The target is a nuclear transport factor 2 family protein from Methanocorpusculaceae.

Target sequence: MMKPPVQSEEEISKTLLSLLDAYETADIVGIQRYMSRDVDIHVHELNLRGCAAFFKIYHPEKITLSDFSVKTLGDVGWGYGTITRKNSVMHFSTVFKKKRNHEWKMVHLHLSDACL

Starting antibody Fv, with heavy (H:) and light (L:) chains each numbered sequentially: VH: EVQLVESGGGLVQPGGSLRLSCAASEINISDGYMRWVRQAPGKGLEWVSDISSGGTTNYADSVKGRFSISRDNSKNTMYLQMSDLRAEDTAVYYCARDYGPSNGLMAVWGQGTTVTVSS VL: DIQMTQSPASLSASVGDRVTISCQASQDIDYDLNWYQHKPGRAPKLLIFDADYLMTGVPSRFSGSGSGTHFTLTISSLQPEDIATYYCLQVDDTPFTFGGGTKVEIK

Here is the predicted structure of the unmutated complex.
């Protein structure tokens, strides 16, 4: 029998999938809720500090999650995976932090190109 | 359209029992927090109880041991079983659904159902 | 439990006035403060979350500010449809607790 997923890992995965759906559908409230106010996002040469900086360049698009693996220790979760955007495949790593109210928020995202 | 509809309110004597229902449409009640919030006449809003996506229940101290929250996923309906009702339980009872997997962002509310506990 | 103190308990203002409502938390709650509008005979409506993020469809005359222990809700130009009781709700730690409410009326 396969080990069941840890509850915190399932919670983070659900949050990430919800964030990707919010991203695709221009659900600004969802994006604001699933990302930390102080999130750091790194994509190639871009370094975005905070949700405000992110929203200055944001455009909705479909993002498909292929692989995602996550581990947790206390109130910190870290993971990695692969996403597909229109014409590119990217690898990512991410960090989530659990708030006192037990809600997970993304605090860090790093995206890099994958070789095809 | 996402909707929550409460029902089951009414007039009941002290010590009586009542079951409230909250039927949801176009949203799955098992995918996030569902909550009961009440407002007594002339008073503010008071959180009463909630149930998480995983089925964990919580209660305000004022109702613990007398109220029981539950859900039936096949009917997409949440319930509040109220027992040993007291005059101070008189209120409009609202159900609410949190936004996605969030905790505390009560974004969708029903119109409420009135419970009156009186001799 | 975290206590939330709202002030004033009620206020009257003219159409077009700037209205400010305060909410004080008994401990540091970071930005974990939501604002609700409750009109008589209607469901409560979420206006602002995480201190200053505006919900979709909420008029831009509403704004929130603050962090830590002191928060405000501002209506920049009061309209007749803004007659309601406004509640803050802390969502930093369970049990989540509402402020006592501020009833807003038109003179």

Every structure and every effect on binding here is a computational prediction, not a measurement.

## Trial 1

Is a variant with H:S102G in CDR-H3 and L:L54F in CDR-L2 expected to keep, gain or lose binding? It is predicted to gain, and becomes the incumbent.

H:S102 rests against target R33, which glycine only grazes, while L:54 stays peripheral. H:Y99 and H:P101 gain backbone hydrogen bonds to R33, and H:P101 also to Y34, though L:D50 loses its R33 salt bridge. Glycine may let the loop settle closer, but neither substitution is tested alone.

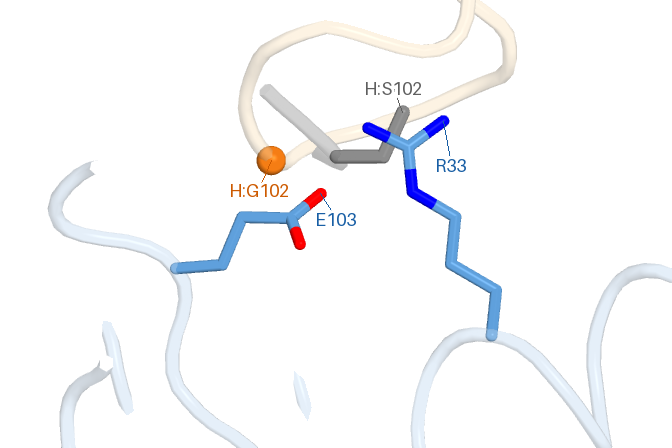
H:S102G beside R33 and E103, with the old side chain gray, the new one orange and target residues blue. Here and below, any dashes link polar atoms that lie close in one sampled model; some don't hold up in repeat predictions, and the text doesn't count them.

## Trial 2

After H:S52Y in CDR-H2 and the reversion L:F54L, is the binder predicted to bind more or less avidly? More avidly, it seems, and both carry forward.

Serine makes no steady contact, whereas the longer tyrosine hydrogen-bonds to target E11. H:D31 gains a salt bridge with K14, although H:Y99 loses its hold. Since L:54 hardly meets the target either way, tyrosine is the likelier contributor.

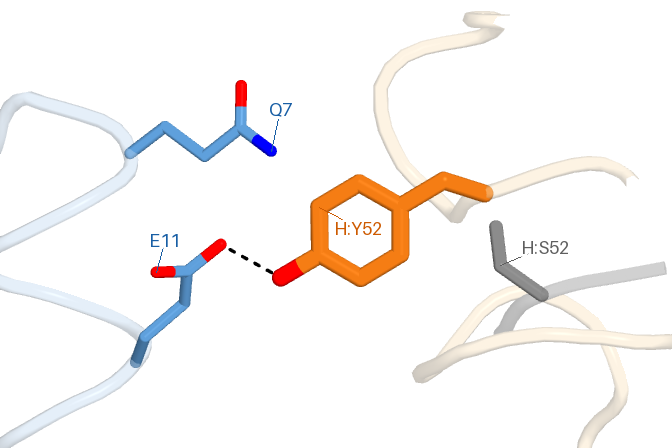
H:S52Y with target Q7 and E11.

## Trial 3

Are H:P101Q and H:L105Y, both in CDR-H3, a predicted gain or loss for binding? Seemingly a large loss.

Proline nestles against target K14, S18 and Y34; glutamine retains only K14. Tyrosine at H:105 gives up leucine's packing against R33. Both sites may prefer compact, nonpolar side chains.

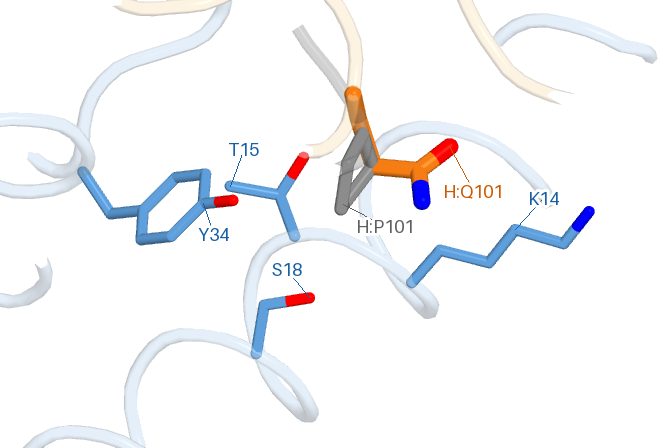
H:P101Q with target K14, T15, S18 and Y34.

## Trial 4

With H:G55D in CDR-H2 and H:P101G, does the modelled binder hold on any differently? Yes, its predicted hold is far weaker.

Neither residue at H:55 steadily touches the target. Glycine at H:101 abandons K14, S18 and Y34, and the bonds from H:Y52 to E11 and H:D98 to R33 disappear. Proline's ring plausibly supplies both packing and loop rigidity.

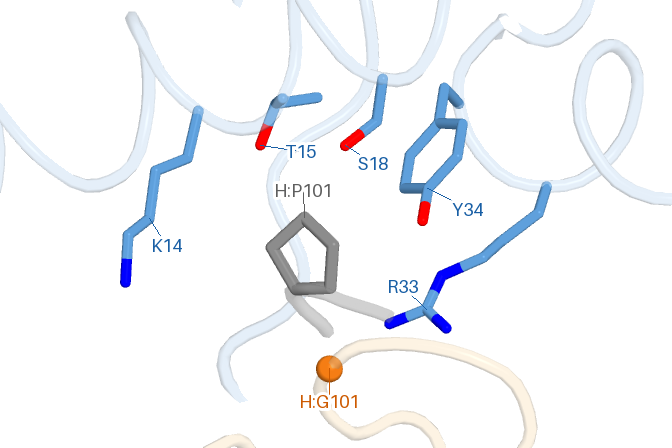
H:P101G with target K14, T15, S18, R33 and Y34.

## Trial 5

Relative to the incumbent, would L:Y31K in CDR-L1 and L:Y53W in CDR-L2 be expected to raise or lower binding? Lower it sharply, most likely.

Both tyrosines lie against target R37, and L:Y53 also against Q32. Lysine could repel R37 and tryptophan could crowd it, but the variant cannot be placed reliably, so these remain guesses.

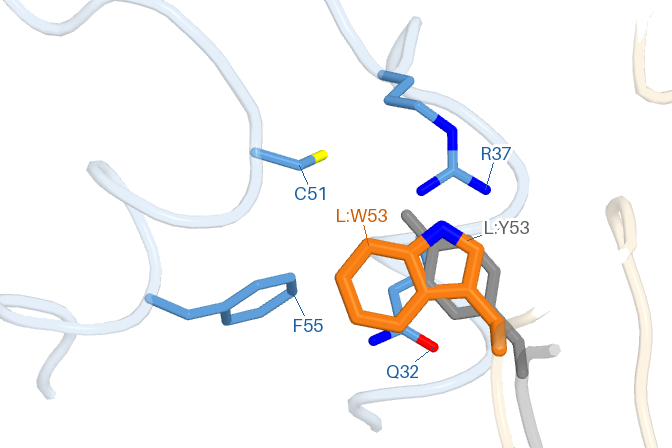
L:Y53W with target Q32, R37, C51 and F55.

## Trial 6

If the binder carried H:G54A in CDR-H2 and H:G102Y, would its predicted binding get stronger? No, it would weaken.

Alanine, like glycine, only skims target Q7. Tyrosine at H:102 reaches E11 and K14, but H:Y52 loses E11, H:D98 loses R33 and H:P101 loses S18. The bulky ring may gain its contacts by displacing its neighbours.

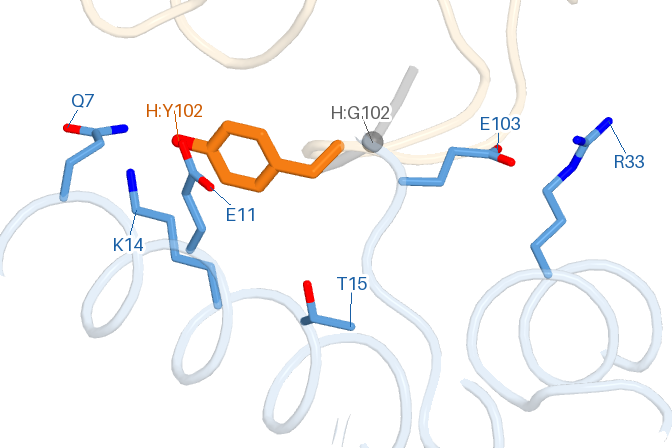
H:G102Y with target Q7, E11, K14, T15, R33 and E103.

## Trial 7

Is a variant with H:G102S and, in CDR-L3, L:D93S expected to keep, gain or lose binding? It is predicted to lose binding.

Serine at H:102 again meets target R33, while the H:D98 salt bridge to R33 and the H:Y52 bond to E11 vanish. L:D93S removes packing and a salt bridge with R100. Either substitution could be responsible.

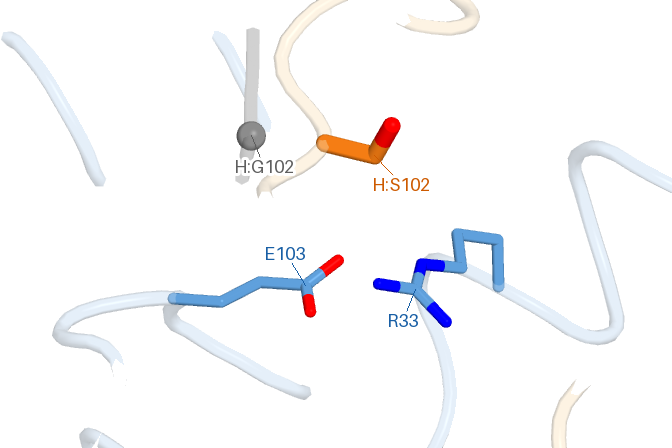
H:G102S with target R33 and E103.

## Trial 8

After H:D98F in CDR-H3 and L:D50S in CDR-L2, is predicted binding more or less avid? Much less avid, it seems.

The aspartates form salt bridges, H:D98 with target R33 and L:D50 with R37. Without them the binder adopts a different pose, with phenylalanine against I28 and V29 and serine hydrogen-bonded to Q32. Charge pairing may help fix the original orientation.

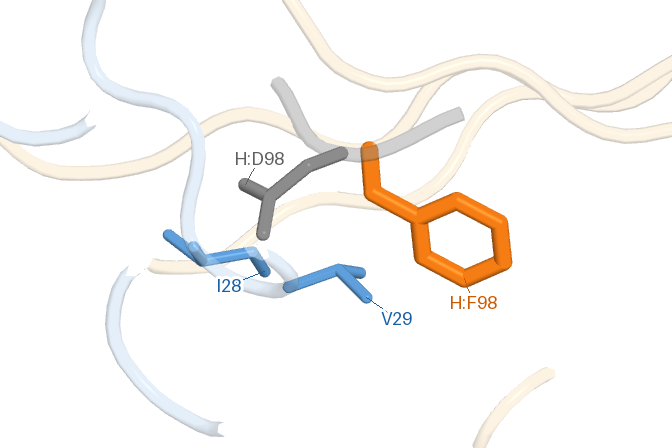
H:D98F with target I28 and V29, the old binder laid onto the new pose.

## Trial 9

Is H:Y99R in CDR-H3 a predicted gain or loss for binding? Seemingly a gain, and it joins the incumbent.

Tyrosine has no steady contact in the preceding design. Arginine forms a salt bridge with target D27 and leans on V29, which H:L105 now touches too. A long, positive side chain appears to suit an acid beside a hydrophobic residue.

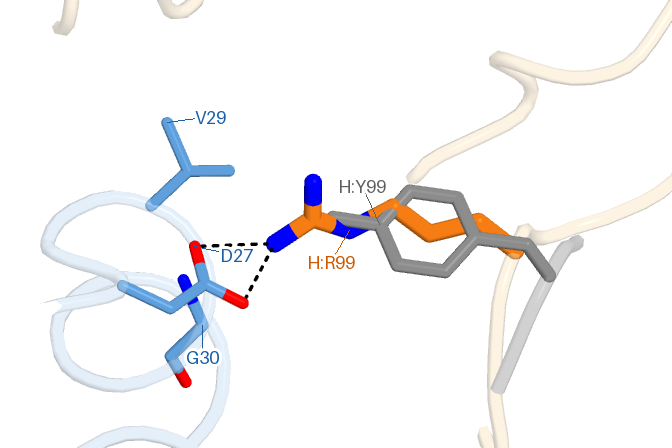
H:Y99R with target D27, V29 and G30.

## Trial 10

With H:L105I and, in CDR-L3, L:V91P, does the modelled binder hold on any differently? Yes, it is predicted to lose much of its hold.

Isoleucine keeps target R33 but misses V29, as H:R99 now does. Proline preserves valine's backbone hydrogen bond to N101. Isoleucine's branching may fit poorly, or proline may strain its loop; the trial cannot separate them.

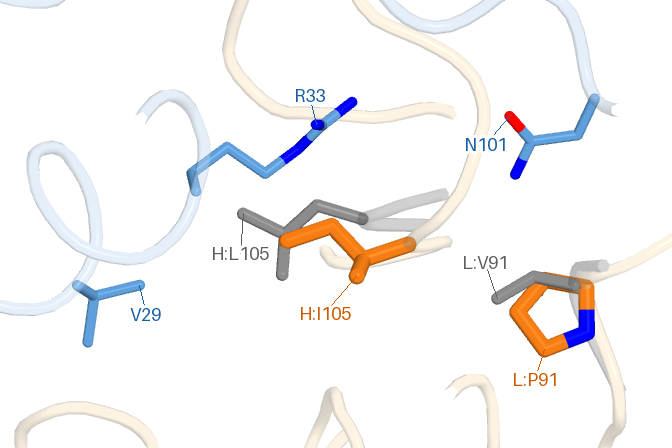
H:L105I and L:V91P with target V29, R33 and N101.

## Trial 11

Would L:D50S alone be expected to raise or lower binding? Neither; predicted binding is about unchanged, and the incumbent stays.

Serine keeps the backbone hydrogen bond to target R37 and replaces the salt bridge with a hydrogen bond. The charge seems dispensable, which points to H:D98F as the main liability in trial 8.

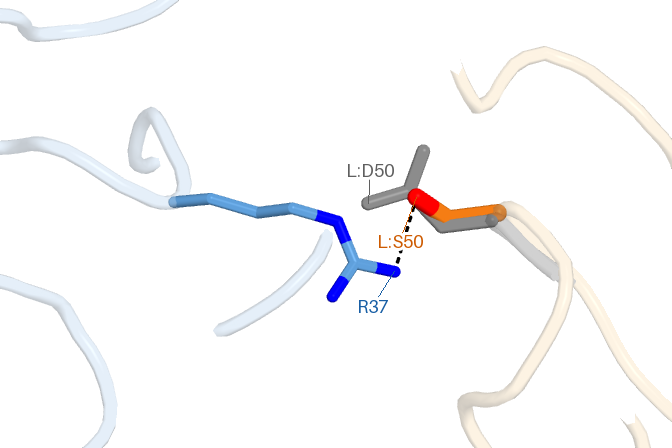
L:D50S with target R37.

## Trial 12

If the binder carried the framework substitution L:F49L along with L:D50S, would its predicted binding get stronger? No, it would weaken greatly.

L:F49 spans target V29, Q32 and R33, while L:D50 engages R37. The variant has no dependable placement in which to read contacts. Because L:D50S alone is tolerated, losing the broad aromatic ring is the probable cause.

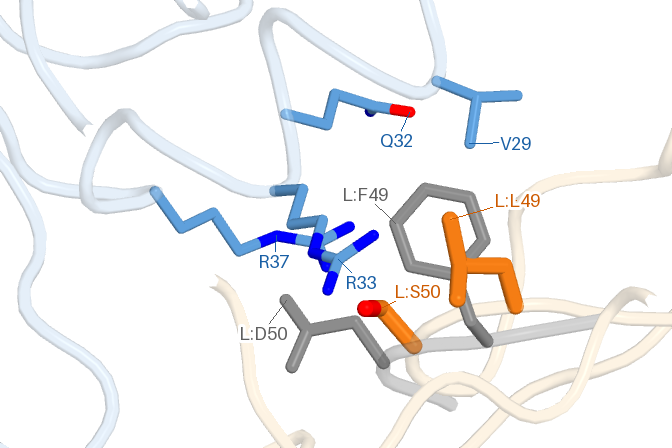
L:F49L and L:D50S with target V29, Q32, R33 and R37.

## Trial 13

Is the H:G104L variant, in CDR-H3, expected to keep, gain or lose binding? A large loss is predicted.

Glycine sits lightly beside target R33, N101 and E103. Leucine presses against N101, but H:R99 loses both D27 and V29. A side chain here may force the loop out of shape.

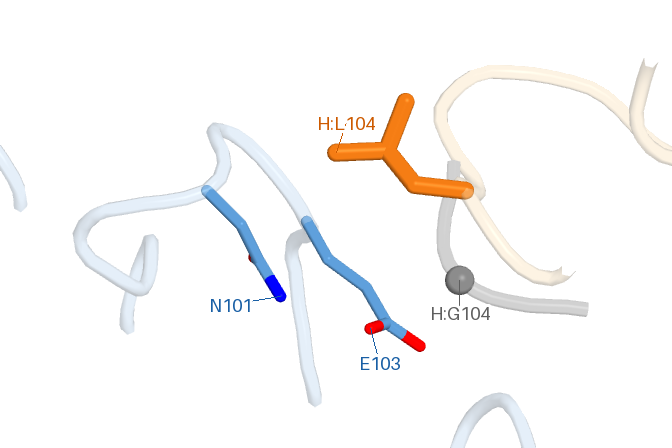
H:G104L with target N101 and E103.

## Trial 14

After H:R99Y and H:P101G, is predicted binding more or less avid? Far less avid, it seems.

Tyrosine keeps target V29 but trades the D27 salt bridge for a hydrogen bond. Glycine again vacates K14, S18 and Y34, and H:D98 loses R33. Both substitutions probably hurt, given trials 4 and 9.

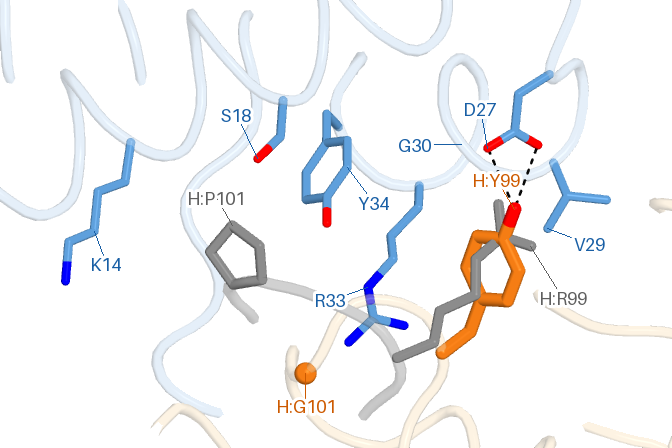
H:R99Y and H:P101G with target K14, S18, D27, V29, G30, R33 and Y34.

## What the target wants

The best design comes from trial 9 and carries H:S52Y, H:Y99R and H:S102G. Its interface is confidently modelled, and its predicted binding is far better than the starting design's.

Final sequence: VH: EVQLVESGGGLVQPGGSLRLSCAASEINISDGYMRWVRQAPGKGLEWVSDIYSGGTTNYADSVKGRFSISRDNSKNTMYLQMSDLRAEDTAVYYCARDRGPGNGLMAVWGQGTTVTVSS VL: DIQMTQSPASLSASVGDRVTISCQASQDIDYDLNWYQHKPGRAPKLLIFDADYLMTGVPSRFSGSGSGTHFTLTISSLQPEDIATYYCLQVDDTPFTFGGGTKVEIK

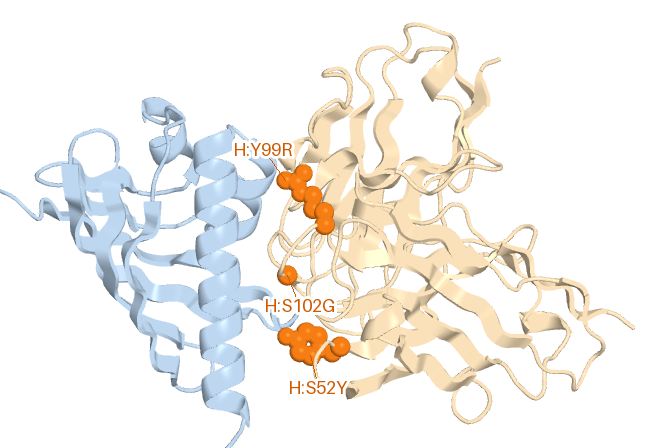
The final complex, target pale blue and binder pale orange, with side chains that differ from the start as orange spheres.

The predictions favor complementary charges: arginine at H:99 for target D27, and aspartate at H:98 for R33. Aspartates also meet K14 (H:D31), K99 (L:D32), R37 (L:D52) and R100 (L:D92), though these go untested. L:50 accepts aspartate or serine.

They also favor an aromatic ring at L:49 over V29, Q32 and R33, and glycine at H:104. Paired substitutions more tentatively support H:P101 against K14, S18 and Y34, H:L105 against V29 and R33, H:G102, H:Y52 reaching E11, and tyrosines L:Y31 and L:Y53 beside R37.

The changes to avoid are adding bulk at the CDR-H3 glycines, replacing its proline, neutralizing H:D98 and shrinking L:F49. A new contact is unlikely to improve predicted binding if it dislodges existing ones.